A proline sat amid a helical run of leucines, isoleucines and a phenylalanine on the target, a polyketide cyclase from Halobacteriovorax, its ring forming part of a largely hydrophobic site. The binder was a helical miniprotein of 67 residues. All structures and binding outcomes described here were computed, and none was measured.

Target sequence: MKLKHSITINSPLASVWSTTVDVNNWNKWTPTIETSSLNDESFSLGSSATIKQPDMAESIWTITQFEDKESFTWETSVPGLKMIASHRLVEVNPNETTNILILEVKGLLSFILWPILKGKIRNSLEKENEGLKSFCEQR

Starting binder: SLEEELEEELAKFAEKLKEHIEAGGSLEALEKVVDDFVKKEDPSPELAELFKKEAIKAYFVYHQLFQ

Predicted starting complex, target first:
């Protein structure tokens, strides 16, 4: 079960990327984050962050894929359900960047819970992308 | 196919669970929702038991994710 949202941002890729990997400050640009804290010294493969979202329990997301100035993937799980979030930047031109968000839900309960989760996930991806765009374009 | 028929029953079940949770339904009331679904769809005893067990698990997992 997976959802994708893309947005084009009038900002250079390096600028969008620096905002993206600054995980401790995500609450400054996205309403989908109350608090976010890196649990390791660097944002790289194998690192984790503690994430609190509105109306949700706190969760720990672990980086499973990282390509500097291109993309990263991280995941969290509870019994019966795994969530996999992917962030990828595509340069449109030197002053325009597309941010691609993908969220995948896997596990035995994902099929049963999907009708409940789908709308929440879609709304969250939209709000995160809109927040990133607004923040990067105001800088 | 039998897999497609199972998937269709699971999708119907998932919509009933969604309706119950979005209405603020209790765990106790969920048992009646499941019993009514099983009565209407008349699945095999094994599948009926699966729906009862998975409904309870899904209810708890939902409330662990959303507080």
């Amino acid at each position: 079960m997976k959802l994708k949202h893309s947005i084009t941002i009038n900002s250079p890729l390096a600028s969008v990327w620096s905002t993206t990997v600054d995980v401790n400050n995500w609450n400054k640009w996205t309403p989908t984050i109350e608090t976010s804290s890196l649990n390791d010294e660097s944002f790289s493969l194998g690192s984790s962050a503690t994430i609190k979202q509105p109306d949700m329990a706190e969760s720990i997301w672990t980086i499973t894929q990282f390509e500097d100035k291109e993309s990263f993937t991280w995941e969290t799980s509870v019994p019966g359900l795994k969530m996999i979030a992917s962030h990828r930047l595509v340069e449109v031109n030197p002053n325009e960047t597309t941010n691609i968000l993908i969220l995948e839900v896997k596990g035995l309960l994902s099929f049963i819970l999907w009708p409940i989760l789908k709308g929440k996930i879609r709304n969250s991806l939209e709000k995160e992308n809109e927040g990133l765009k607004s923040f990067c374009e105001q800088r | 196919s039998l897999e497609e028929e199972l998937e269709e029953e699971l999708a119907k079940f998932a919509e009933k669970l969604k309706e119950h949770i979005e209405a603020g339904g209790s765990l106790e009331a969920l048992e009646k929702v499941v019993d009514d679904f099983v009565k209407k769809e008349d699945p095999s005893p094994e599948l009926a038991e699966l729906f009862k067990k998975e409904a309870i698990k899904a209810y708890f997992v939902y409330h662990q994710l959303f507080q």

At the start, the binder's first helix lay against target I112, P115 and I116, while its third helix covered target V78, L109, I112, L113 and I116. Near the binder's end, L65 and Q67 made backbone hydrogen bonds to target A57 and D55, respectively. Each trial tested one mutation against the working design, meaning the best version so far.

The first trial, I21S, replaced a first-helix isoleucine that rested on target I116. The mutation was predicted to render the binder less potent at binding the target, and it was dropped. No reliable bound arrangement emerged. Serine is small and polar, so it probably could not replace the nonpolar contact between two isoleucines.

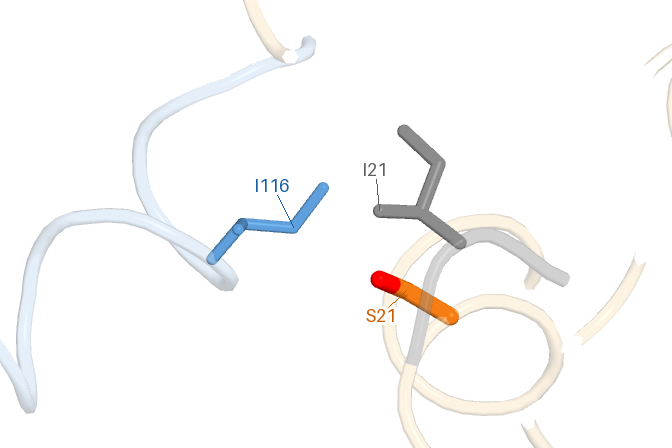
I21S beside target I116, with the old side chain in gray, the new one in orange and the target residue in blue. These views use one predicted model apiece and draw its polar contacts as dashes; some don't hold up in repeat predictions, and the text doesn't count them.

A58E put glutamate in place of a third-helix alanine that sat against target L113. Put simply, the model had this binder sticking far less tightly. It could not be placed on the target with confidence. A longer side chain likely crowded the target helix, and burying a charge among hydrocarbons would add to the cost.

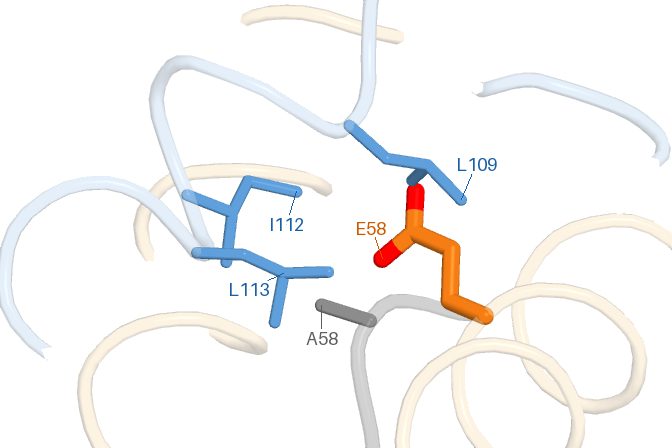
A58E with target L109, I112 and L113.

E19A changed a first-helix glutamate that had no consistent contact with the target. It made for a better predicted binder and joined the working design. The alanine had no consistent contact either, so direct contacts did not explain the gain. Alanine favors helices and may have steadied this one.

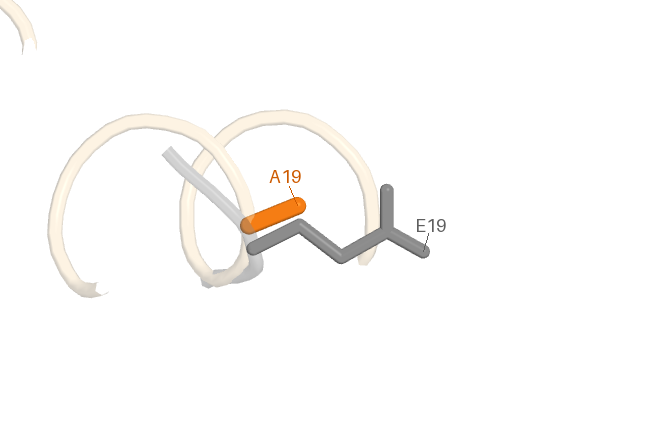
E19A, with no target residue near enough to be drawn.

A58R returned to the alanine facing target L113, this time with a positive charge. It rendered the binder far less potent in the prediction and left its position on the target uncertain. Since both charges had fared badly here, bulk or burial seemed a likelier problem than the sign of the charge.

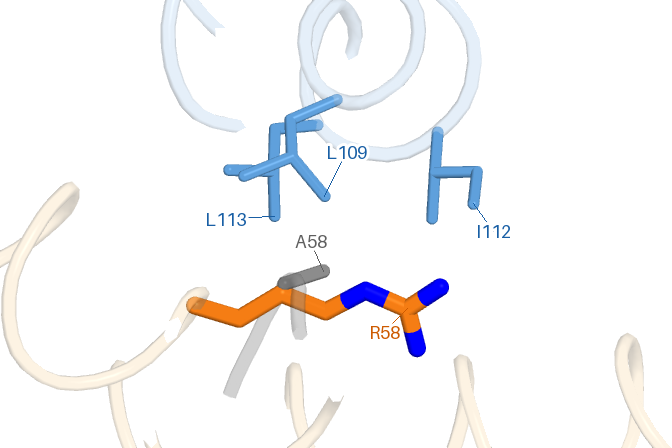
A58R with target L109, I112 and L113.

A58Q offered target L113 a neutral glutamine in place of the same alanine. This binder was expected to stick much less tightly, and no dependable complex was found. Charge alone therefore could not account for the losses, although glutamine is still both polar and much larger than alanine.

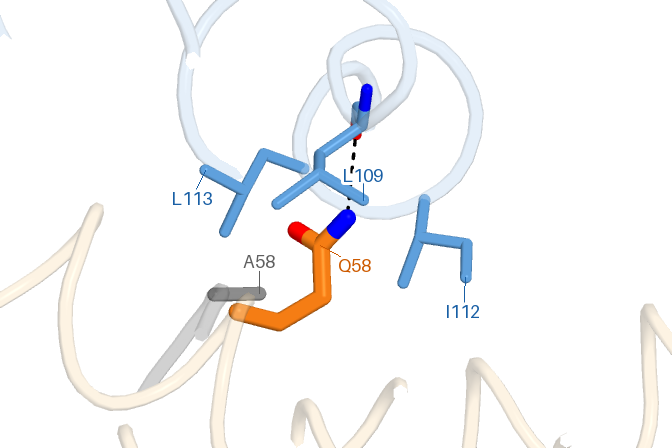
A58Q with target L109, I112 and L113.

L17P altered a first-helix leucine that only grazed target I112. The computed result was a far worse binder with no well-defined placement. Proline lacks the backbone amide hydrogen that a helix uses for hydrogen bonding, so it probably distorted the helix that presented binder A14, K18 and I21 to the target.

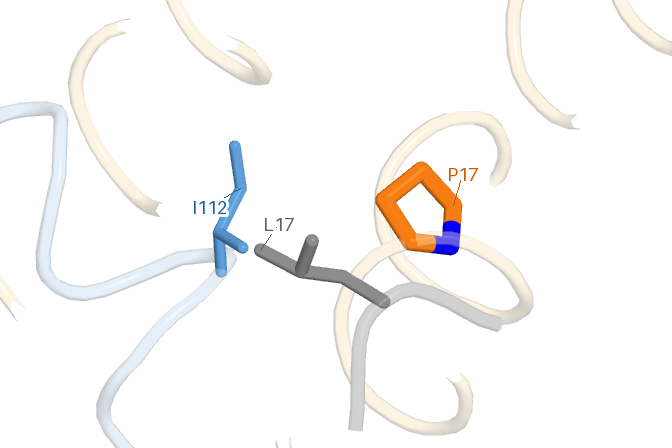
L17P beside target I112.

K57V exchanged a third-helix lysine that leaned on target L109. Predicted potency fell sharply, and the model settled on no trustworthy complex. Although lysine is charged at its tip, its long hydrocarbon stem can pack against a leucine. Valine probably lacked that reach, and its branching close to the backbone also suits helices poorly.

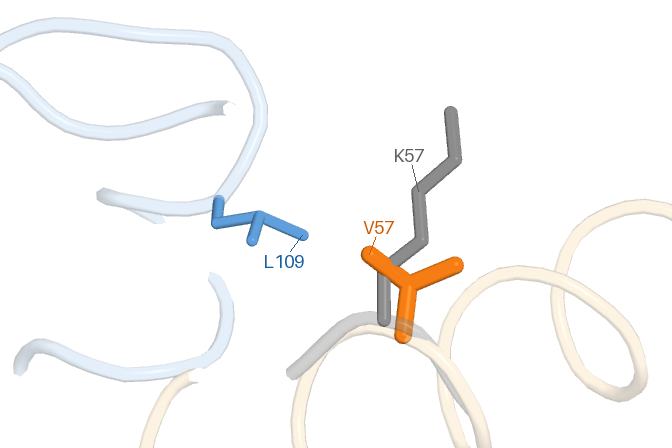
K57V beside target L109.

A14W put tryptophan where a first-helix alanine nestled against target I112 and P115. The modelled binder stuck far less tightly, with no clear bound position. An alanine that touches two residues suggests closely spaced helices, which probably left no room for the double ring.

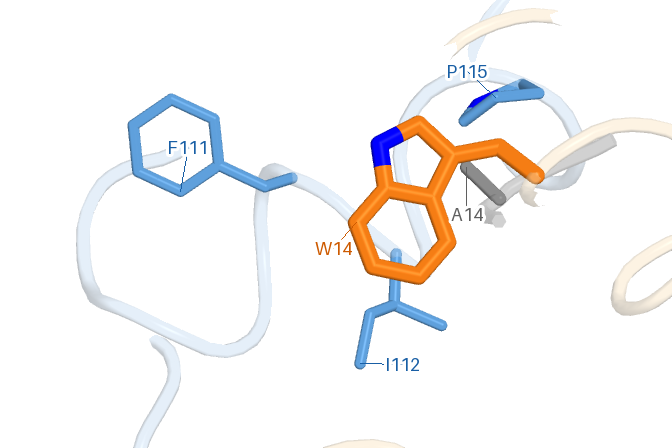
A14W with target F111, I112 and P115.

A58L substituted a hydrophobic leucine for the alanine against target L113. This made for a far worse binder in the prediction, again without a reliable complex. Leucine matched the chemistry of its surroundings, so size was now the simplest explanation shared by all four substitutions.

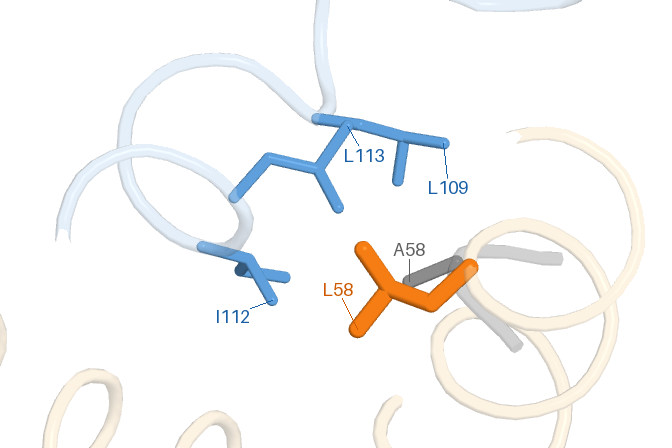
A58L with target L109, I112 and L113.

F66I changed the phenylalanine in the binder's tail, which touched target M56, L117 and K120. The mutation was computed to render the binder much less potent, and its new contacts could not be assigned. The broad ring had bridged a target loop and helix, a gap that the shorter isoleucine probably could not span.

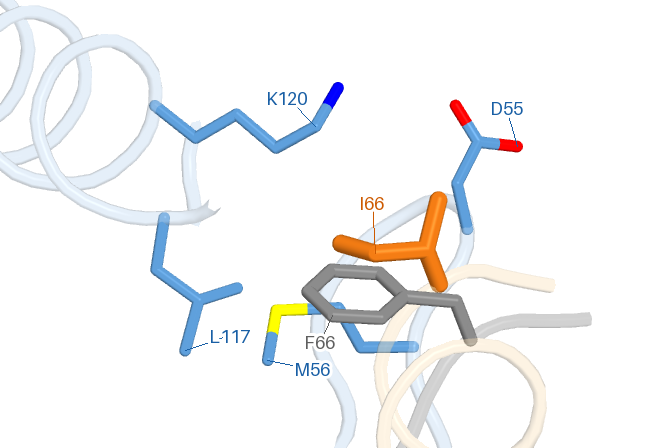
F66I with target D55, M56, L117 and K120.

Q64I replaced a glutamine near the end of the third helix that brushed target A57. The binder was predicted to stick less tightly. Isoleucine made only glancing contact with target A57 and V78, while elsewhere binder E15 lost its contact with target P115. The added hydrophobic surface apparently found too little to pack against, and the working design still carried only E19A.

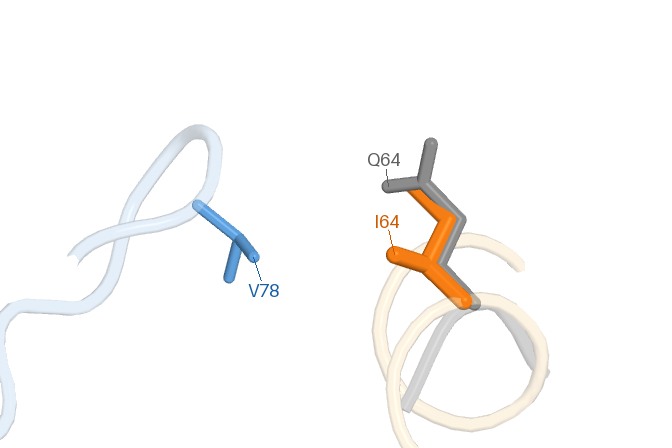
Q64I beside target V78.

A58G removed the methyl group that met target L113. Against the target, this made for a far better predicted binder, and it was carried forward alongside E19A. Glycine only skimmed target L109, I112 and L113, but binder L6 and L10 now reached target L108, and binder K57 reached target P79. Binder E54 gave up target I112, and binder V61 gave up target L113. Glycine usually destabilizes a helix, yet here the missing side chain probably let the binder settle into a closer fit. That reading also agreed with the losses from every larger residue tried.

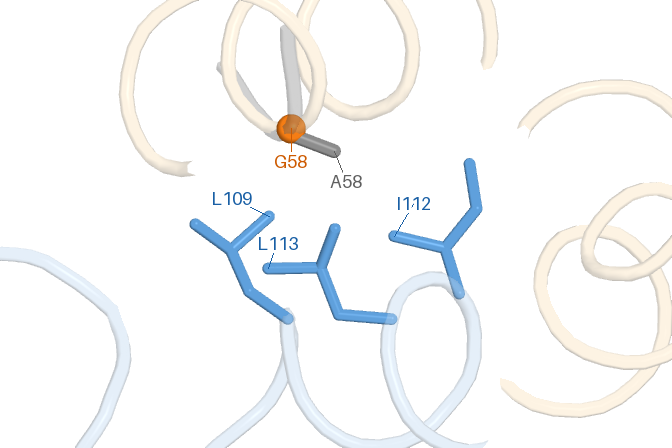
A58G with target L109, I112 and L113.

E54A shortened a third-helix glutamate that now lay against target L108. In the model, it rendered the binder far less potent. Alanine touched target I112 instead, and binder V61 regained target L113, while binder L6 and L10 left target L108 and binder E7 left target F111. The interface resembled its earlier arrangement, suggesting that the glutamate's length had helped support the new one.

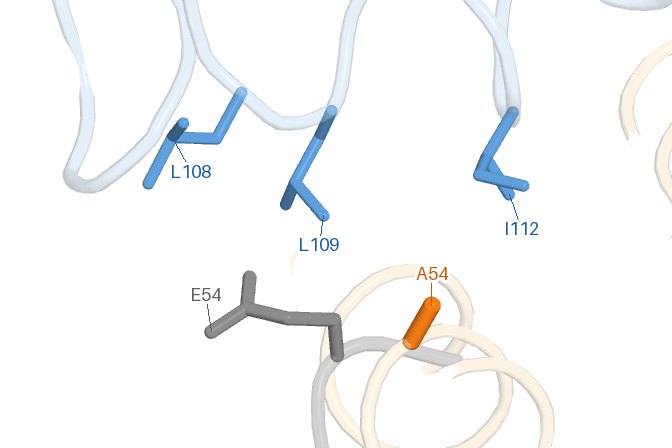
E54A with target L108, L109 and I112.

K57A trimmed the binder lysine that spanned target P79 and L109. This version was expected to stick far less tightly. Alanine kept target L109 but not P79. Binder V61 returned to target L113, binder L6 and L10 lost target L108, and L10 also lost target I112. As with valine, insufficient reach was a plausible cause, though both mutations removed a charge as well.

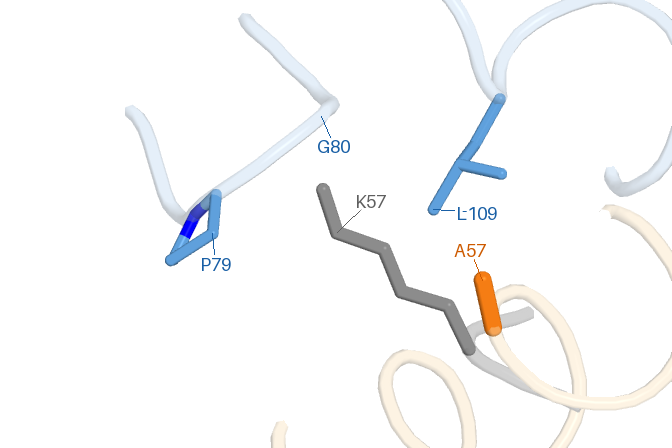
K57A with target P79, G80 and L109.

K18N replaced a first-helix lysine lying across target P115 and I116. It made for a much worse computed binder. Asparagine kept both contacts and added a hydrogen bond to the backbone of target I112. Binder E22 also gained target I116, and binder V61 gained target V78 and L81. However, binder L6, E7 and L10 lost target L108, F111 and I112, respectively. The new contacts apparently did not compensate for loosening the start of the first helix.

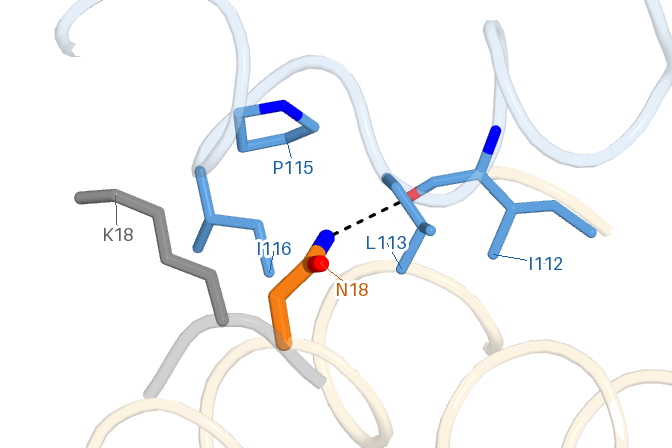
K18N with target I112, L113, P115 and I116.

L6M swapped the first-helix leucine on target L108 for methionine. The prediction was for much weaker sticking, with no convincing bound structure to explain it. Methionine is similarly hydrophobic but unbranched and more flexible, so the leucine's shape may have mattered.

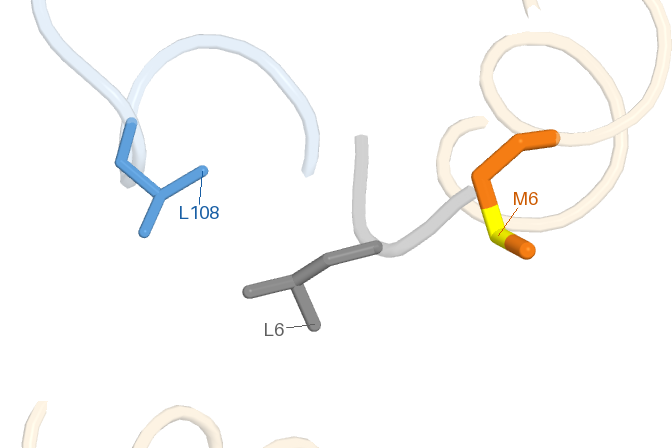
L6M beside target L108, with the variant overlaid on the earlier design's pose.

E7W introduced tryptophan at a first-helix glutamate that rested against target F111. It was predicted to render the binder far less potent, and the complex remained uncertain. Aromatic rings often pair well, but this one may have been too bulky for the space the glutamate occupied.

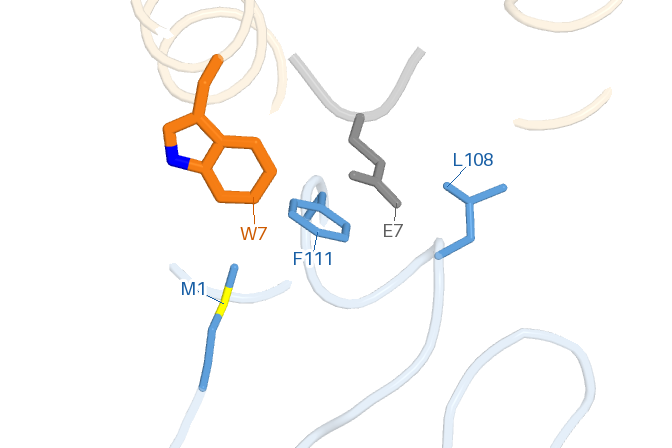
E7W with target M1, L108 and F111, with the variant overlaid on the earlier design's pose.

E15R reversed the charge of a first-helix residue in contact with target P115. Put simply, the modelled binder stuck far less tightly. Arginine scarcely reached the proline. Binder V61 gained target L81, but binder L6 and L10 lost target L108, and L10 also lost target F111. The first helix appeared to have shifted, although the contacts did not show whether charge or size was responsible.

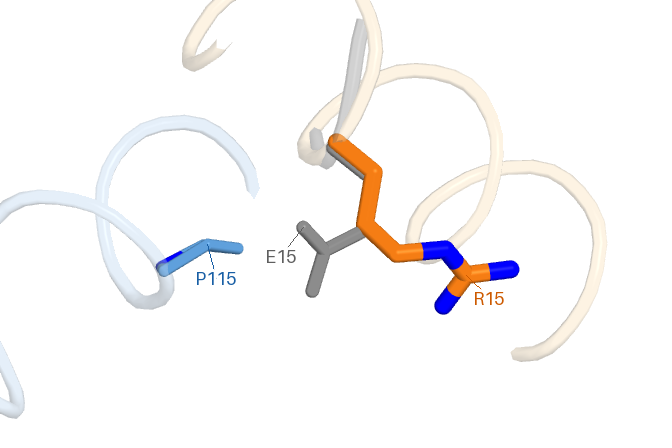
E15R beside target P115.

The best design overall carried E19A and A58G. It was predicted to bind far better than the starting binder, with a confidently modelled interface.

Final binder: SLEEELEEELAKFAEKLKAHIEAGGSLEALEKVVDDFVKKEDPSPELAELFKKEAIKGYFVYHQLFQ

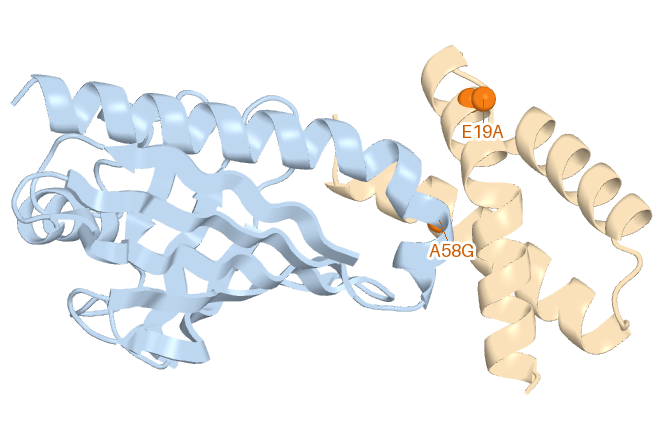
The final complex, with the target in pale blue, the binder in pale orange and the side chains that differ from the start as orange spheres.

The predictions favored a binder whose first helix followed the target's hydrophobic ridge from L108 to I116. Binder L6, L10, F13, L17 and I21 supplied nonpolar packing, with a small alanine at position 14 and the stems of E7, E15 and K18 alongside. Alanine was preferred to glutamate at binder position 19, away from the interface. On the third helix, the predictions favored glycine at 58, with the long E54 and K57 reaching target L108, L109 and P79. Binder V61 and Y62 added packing, and L65 and Q67 made backbone hydrogen bonds, though these four were never varied. In the tail, aromatic F66 was preferred to isoleucine.

The predictions disfavored added bulk at binder positions 7, 14 and 58, shorter side chains at 18, 21, 54 and 57, and proline within the first helix. They also went against methionine at 6, arginine at 15 and isoleucine at 64, and against gaining contacts elsewhere at the expense of the first helix's hold on target L108, F111 and I112.